The target is the DUF4304 domain-containing protein from Imperialibacter.

Target sequence: MDEAIKEIVIPFLRAKDFKGSYPNFRRENGDQLNLLVFQFSMYAPRFVVEISNCPANGYTTSWGTSLKPSECRVHYMAERLRIGSIKAKTDYWYKFEQMSIFGSVFKKRATELLDNWNEAEEWWKQNPFRAN

Starting minibinder: MDIDDLDAILEANPDGVLVSIETEDPERLERRLRRYARRLRDYDVYIQQIRRRTGRGRVNYVQLSIARRGVATLEDVNSVPYYVELRSLR

The two are predicted to dock like this:
């Protein structure tokens, strides 16, 4: 899966102005920082791509750590979307098998992620970070 | 969710682990997890309710970030690409 991510998804993210390094990416968008993470299951050959928003200037965790924008991660945020889950009406897993390390299924999963990209853009726009 | 599941997961990941648990009652699950966390003497633990959007609405999770003191930080655990997903049985 790493090869497909490097060949297909990371260049796509860079073209959309994302910075950072696998598995954590960020994009400044006005007063928001658009966050994205690749999150692999430890026990099954599947992953999700999860997104959130935080303030563009950074975020202070509930245990008192002040995070610079480069340190902000989806896993600190309470409101999230798994890319593909709006259309699927449930959690959306990008599944693969160990035999698929020969490339074709990995390229297919990366392409499916890109096909779901409009859902992510709409979510970031509609769900800015709010302190509540 | 069975407490033995969490013990086994932590034994397999003694330096730290990120766990995400789907639940219909996030407040009750959080209280159970805070009791569990008090027994973890060598770990920093963070518990957070998560709301994930789906096409049929929002689904509730509780995230449990566990880091062994002196070995890892909660920031380390929240940056990793791997996690454990569970579903609450009760």
């Amino acid at each position: 899966m790493d090869e497909a991510i490097k060949e297909i998804v990371i260049p796509f993210l860079r073209a959309k102005d994302f910075k950072g390094s696998y598995p954590n990416f960020r994009r400044e968008n006005g007063d928001q920082l658009n966050l994205l993470v690749f999150q692999f299951s430890m026990y099954a050959p599947r992953f999700v791509v999860e997104i959130s928003n935080c303030p563009a200037n950074g975020y202070t965790t509930s245990w008192g750590t002040s995070l610079k924008p480069s340190e902000c991660r989806v896993h600190y945020m309470a409101e999230r979307l798994r890319i593909g889950s709006i259309k699927a009406k449930t959690d959306y897993w990008y599944k693969f098998e160990q035999m698929s390390i020969f490339g074709s299924v990995f390229k297919k999963r990366a392409t499916e992620l890109l096909d779901n990209w409009n859902e992510a853009e709409e979510w970031w726009k509609q769900n800015p970070f709010r302190a509540n | 969710m069975d407490i033995d599941d969490l013990d086994a997961i932590l034994e397999a990941n003694p330096d730290g682990v990120l766990v995400s648990i789907e639940t219909e009652d996030p407040e009750r699950l959080e209280r159970r997890l805070r009791r569990y966390a008090r027994r973890l003497r060598d770990y920093d633990v963070y518990i957070q309710q998560i709301r994930r959007r789906t096409g049929r609405g929002r689904v509730n999770y509780v995230q449990l970030s566990i880091a062994r003191r002196g070995v890892a930080t909660l920031e380390d655990v929240n940056s990793v690409p791997y996690y454990v997903e569970l579903r609450s049985l009760r």

All structures and mutation effects described here were predicted by computation rather than measured.

The first round tried L18F, in the binder's first strand, and gave a predicted regression from the starting design. Phenylalanine lay against target H75 as leucine had, but binder N78 and S79 lost contact with target Y76 and N24, respectively. The larger ring may have nudged their helix aside. Leucine stayed.

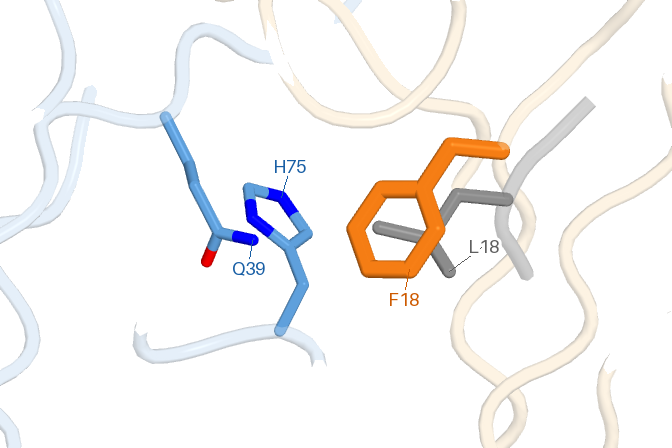
L18F near target Q39 and H75, with the old side chain in gray, the new one in orange and target residues in blue. In every panel, a dashed line is a polar contact in that particular model; a bond that most other predictions lack is treated as absent in the text.

The binder carrying R51N and E85V underperformed the running best in predicted binding. On the second strand, asparagine kept the backbone hydrogen bonds to target A78 and R80 but exchanged the salt bridge with E79 for a hydrogen bond. On the fourth strand, valine still touched target W93 but could not pair with R82. Binder R53 and R58 also lost contacts, so blame was hard to assign. Neither mutation was kept.

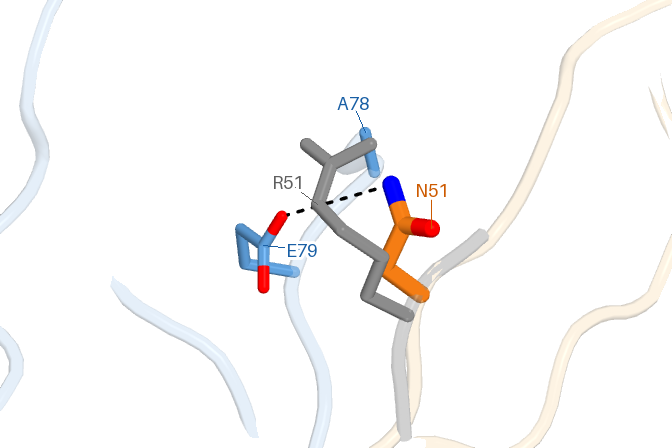
R51N beside target A78 and E79.

When R51E was introduced alone, predicted binding was essentially unchanged. Glutamate put a negative charge beside target E79, and the salt bridges to that residue from binder positions 51 and 58 disappeared. The backbone hydrogen bonds survived, suggesting that strand pairing mattered more here than charge. Arginine was retained.

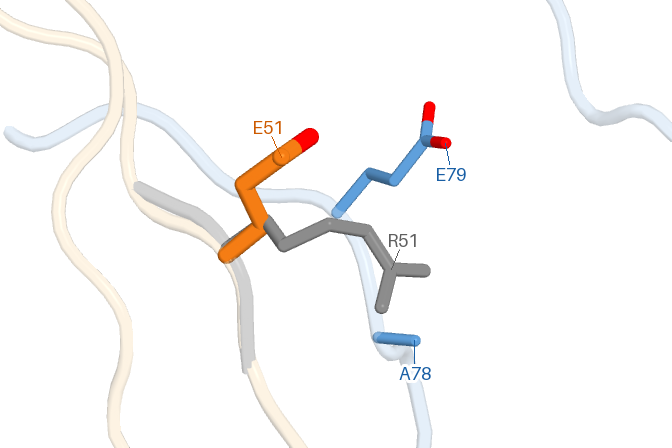
R51E with target A78 and E79.

The variant with L18I and Y83L was predicted to bind better. Isoleucine maintained the contact with target H75. Leucine, on the fourth strand, gave up tyrosine's packing against target F40 and W93 and its hydrogen bond to R82, yet still touched Q39 and held the backbone bonds to F40 and M42. A smaller residue may have let that strand settle more comfortably, though neither mutation was tested alone. Both entered the running best.

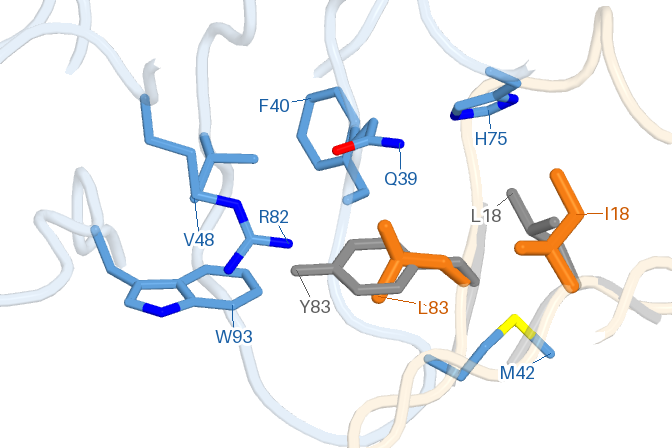
Y83L and L18I among target Q39, F40, M42, H75, R82 and W93.

For L83W, the computed verdict was much worse binding. Tryptophan reached target Q39, F40, S41, V48 and W93, but the backbone hydrogen bonds to F40 and M42 were gone. The bulky indole probably held the two backbones apart, at a cost that the extra packing could not repay. Leucine remained.

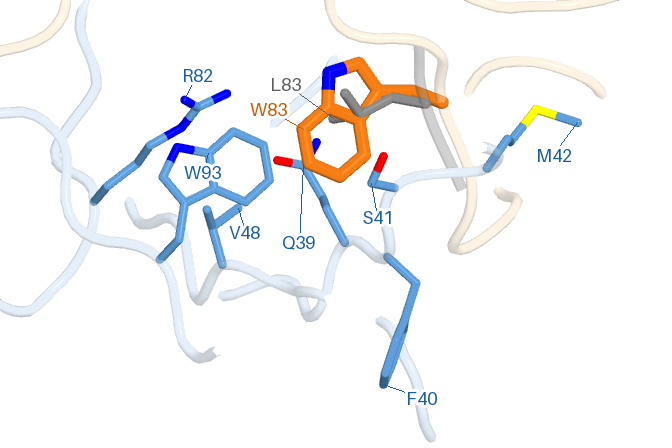
L83W surrounded by target Q39, F40, S41, M42, V48 and W93.

N78F, in the binder's third helix, brought a large predicted improvement on the running best. Like asparagine, phenylalanine rested against target H75 and Y76, while its backbone hydrogen bond moved from H75 to N24. Binder Y46 gained contact with target Y76, and binder E75 formed a salt bridge with target R73, although some packing elsewhere was lost. An aromatic face plausibly suited the two target rings better than a small polar amide did. The mutation was carried forward.

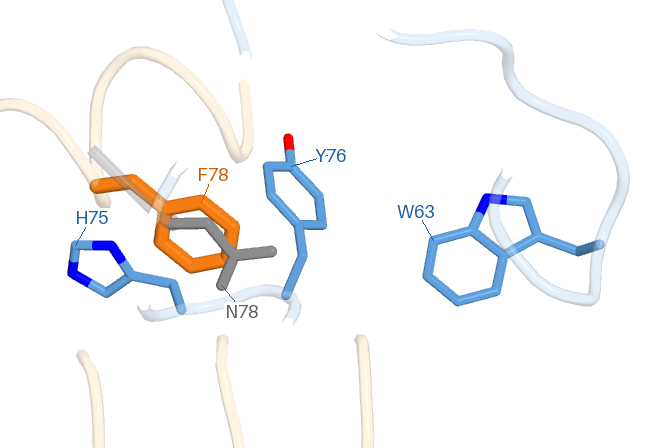
N78F near target W63, H75 and Y76.

With Y82L and E85K, the binder fell far below the running best in the prediction. Leucine, in the loop before the fourth strand, kept contact with target M42 but lost F40. Lysine traded the salt bridge with target R82 for one with D91, placing its positive charge near the arginine. Lost aromatic packing, charge repulsion or both could have been responsible, and the pair was dropped.

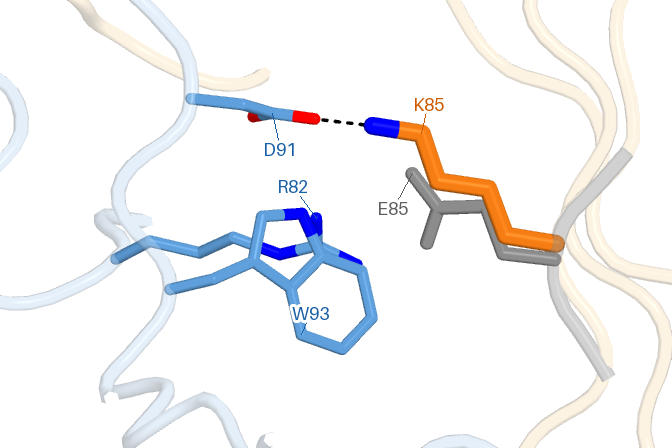
E85K with target R82, D91 and W93.

Introducing Q48E and Y61Q left modelled binding about where it was. On the second strand, glutamate lost glutamine's hydrogen bond to the backbone of target Y76. On the third, the shorter glutamine lost tyrosine's bond to target D91, which formed a salt bridge with binder R52 instead. The original bonds seemed dispensable or replaceable, and neither mutation was adopted.

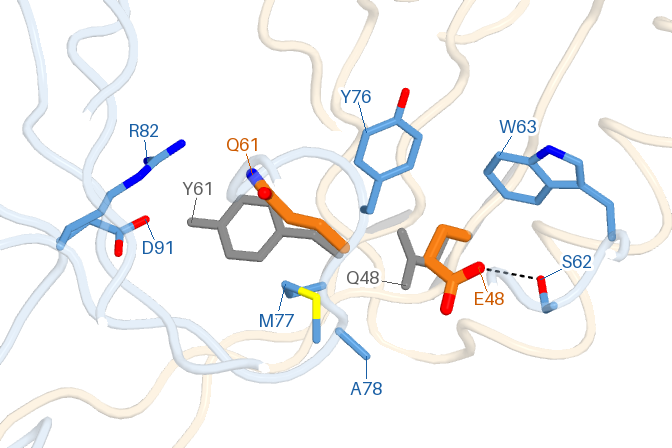
Q48E and Y61Q near target S62, Y76, A78, R82 and D91.

The E75K variant was also expected to bind about the same. This residue on the third helix had paired with target R73; as lysine, it paired with E71 and made a backbone hydrogen bond to R73. With partners of both signs nearby, either charge could apparently be accommodated. Glutamate stayed.

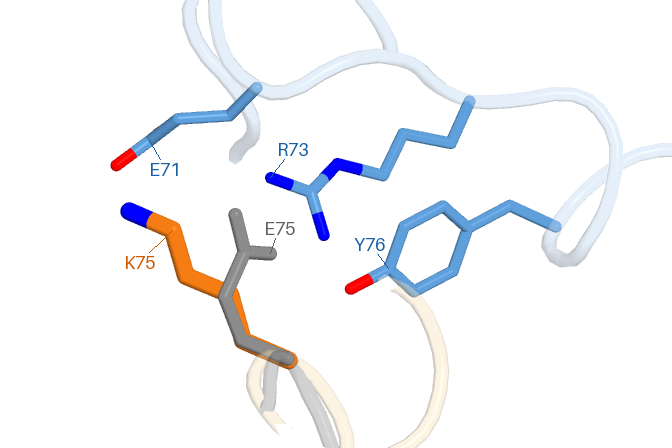
E75K alongside target E71, R73 and Y76.

For T54A with R56Y, the prediction was weaker binding. Both lay in the loop after the binder's second strand. Alanine still touched target T90 but no longer S85, and tyrosine only grazed K89, against which arginine had rested. A looser fit of this loop was a plausible cause, and both mutations were discarded.

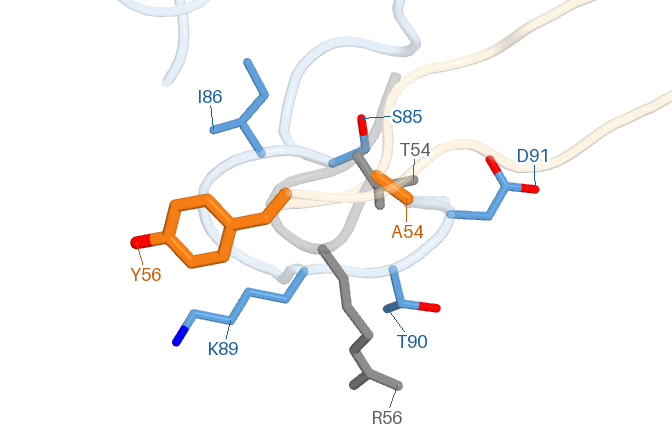
T54A and R56Y near target S85, K89 and T90.

Y82W with L83M produced no real change in predicted binding. Tryptophan preserved the packing on target F40 and M42 and added S41. Methionine reached target W93 while keeping the backbone bonds to F40 and M42, probably because it could flex where tryptophan at 83 could not. The added contact brought no evident benefit, so the running best stood.

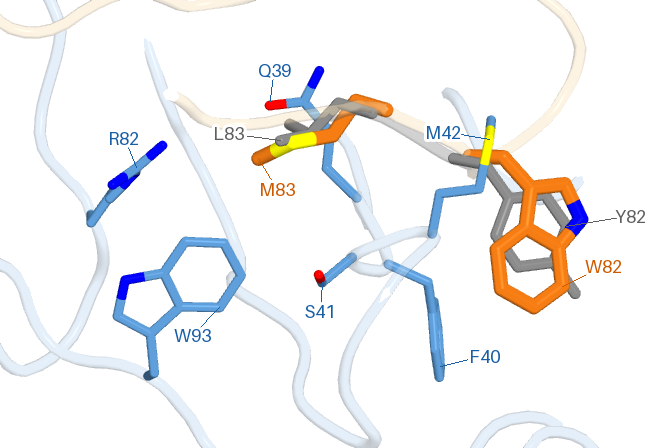
L83M and Y82W with target Q39, F40, S41, M42 and W93.

The binder bearing R51H and G55K was predicted to underperform the running best. Histidine kept the strand pairing but lost the salt bridge to target E79. Lysine, in the following loop, made new contacts with target K87 and A88, while binder R53 lost its backbone bond to target R80. Since R51E had been tolerated, the missing salt bridge seemed an insufficient explanation. Replacing glycine may have distorted the loop, but that mutation was not isolated. Neither was kept.

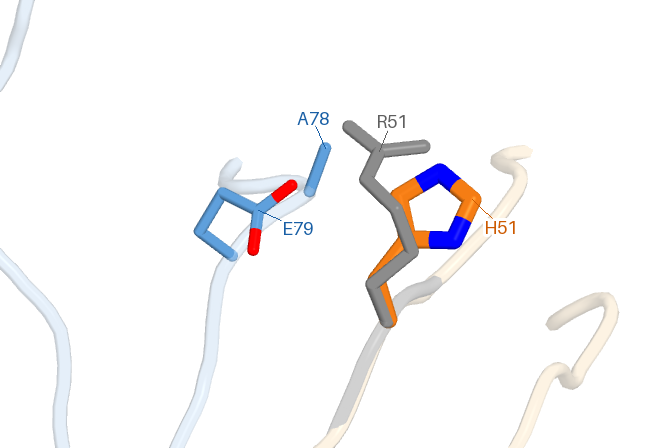
R51H next to target A78 and E79.

When V80L and V84F were introduced, computed binding hardly moved. Loop residue 80 only brushed target P23 in either form, and phenylalanine on the fourth strand lay against target M42 and Y43 as valine had. The larger side chains fitted but found no new partners, and both valines remained.

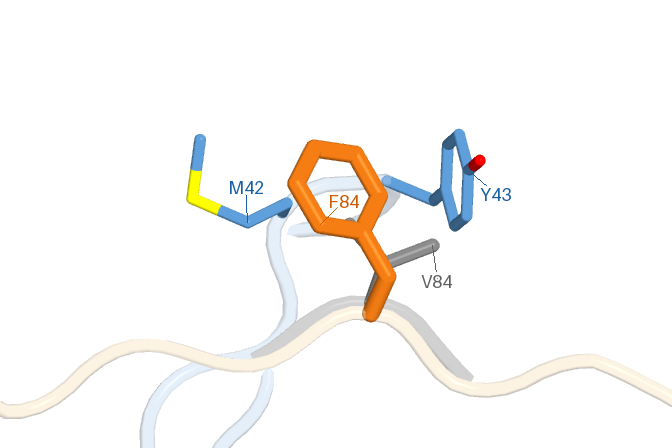
V84F against target M42 and Y43.

The combination of R53Q and F78Y was predicted to bind the target better. At the end of the second strand, glutamine kept the backbone bond to target R80 and the contact with I86, let go of L81, and hydrogen-bonded to W123, which arginine had only packed against. Tyrosine preserved phenylalanine's contacts with target N24, H75 and Y76. Binder R58 also gained a hydrogen bond to target N127. The new polar contacts may have helped, although the two mutations could not be separated. Both joined the running best.

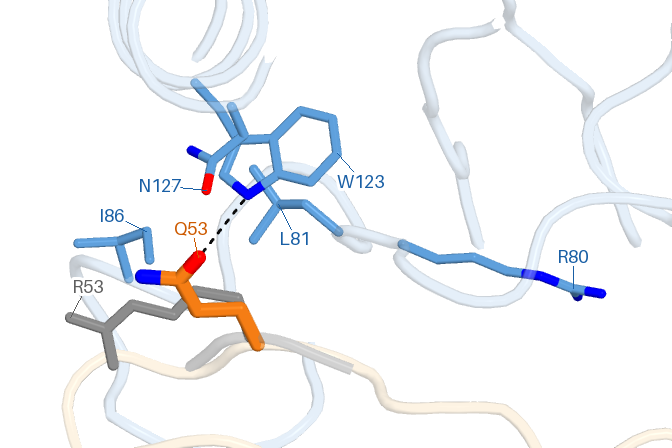
R53Q among target R80, L81, I86, W123 and N127.

For R58Y, on the third strand, predicted binding held steady. Tyrosine made only glancing contact with target E79 and N127, giving up arginine's salt bridge and hydrogen bond. Those interactions apparently contributed little, but with nothing gained, arginine stayed.

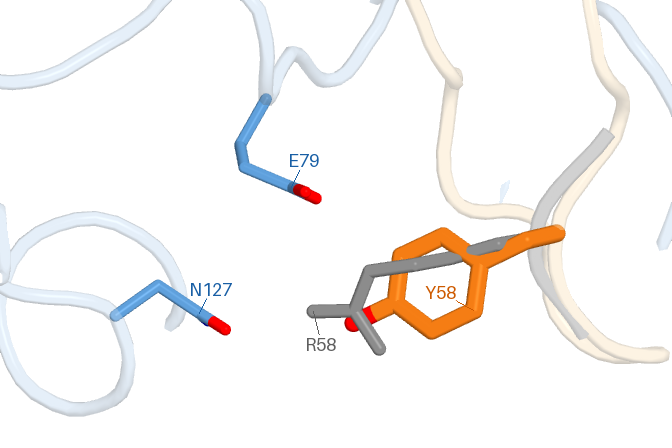
R58Y near target E79 and N127.

E11R with Q63E likewise gave no predicted change from the running best. Position 11, in the first helix, had no stable contact with the target either way. On the third strand, glutamate replaced glutamine's hydrogen bonds to target R80 and the H75 backbone with a salt bridge to R80. This looked like an even trade, and neither mutation was taken up.

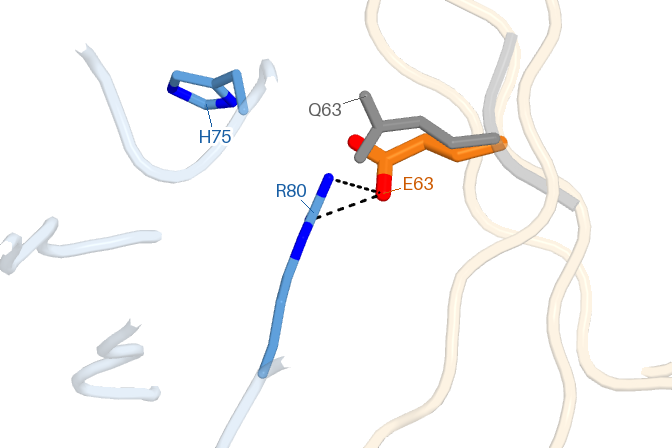
Q63E beside target H75 and R80.

The binder carrying V17A and R58E matched the running best in modelled binding. Alanine, on the first strand, lost only a marginal contact with target M42. Glutamate gave up the bonds to target E79 and N127 and brought a like charge close to E79, again suggesting that position 58 mattered little. The running best was unchanged.

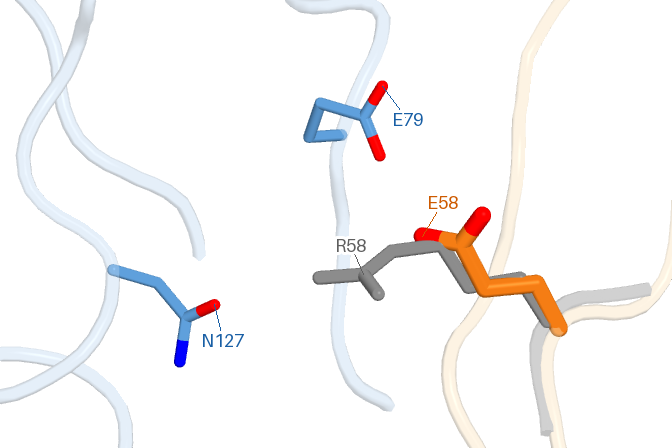
R58E with target E79 and N127.

When I50V and E85A were introduced, predicted binding stayed much the same. Valine, on the second strand, still packed against target R80 but fell short of A78. Alanine kept contact with target W93 and shed both the attraction to R82 and the repulsion from D91. That salt bridge thus appeared nonessential, which made it a doubtful explanation by itself for the earlier setbacks involving position 85. Neither mutation was retained.

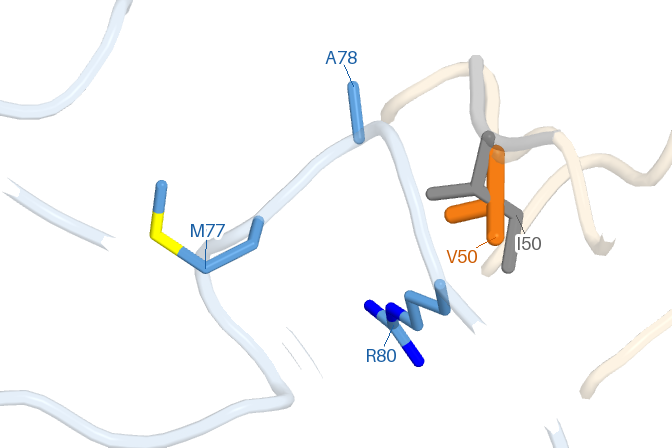
I50V near target M77, A78 and R80.

The best design overall carried L18I, R53Q, N78Y and Y83L. It had a confidently modelled interface and was predicted to bind far better than the starting design.

Final minibinder: MDIDDLDAILEANPDGVIVSIETEDPERLERRLRRYARRLRDYDVYIQQIRRQTGRGRVNYVQLSIARRGVATLEDVYSVPYLVELRSLR

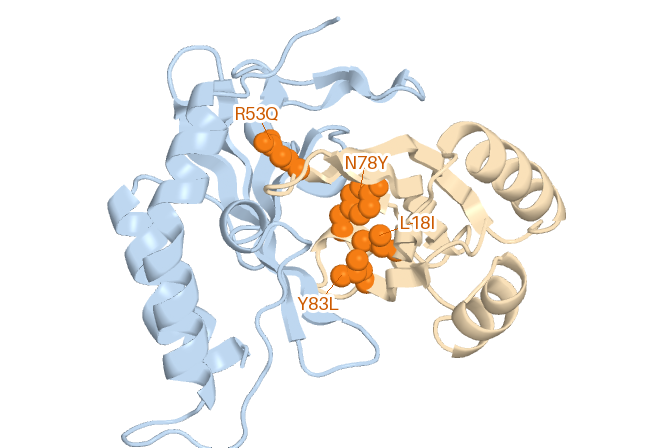
The final complex, with the target in pale blue, the binder in pale orange and the side chains that differ from the start as orange spheres.

Taken together, the predictions favored a binder that paired its backbone with the target in two places: binder residues 51 to 55 along target A78, R80 and S85, and binder 81 to 83 along target F40 and M42. The clearest side-chain preference was for an aromatic ring at binder 78, against target H75 and Y76. Binder 83 suited a moderate, nonaromatic hydrophobe such as leucine or methionine, and 18 an aliphatic residue. With less certainty, because the mutations came in pairs, the predictions favored an aromatic at binder 82 against target F40 and M42, glutamine at 53 toward target W123, and the original T54, G55 and R56 in the binder's loop.

Charge was largely negotiable at binder 51, 58 and 75, where reversals had little predicted effect. The predictions argued mainly against bulk in the wrong place, above all tryptophan at binder 83 and also phenylalanine at 18, and they cautioned against combining leucine at 82 with a lysine at 85, next to target R82.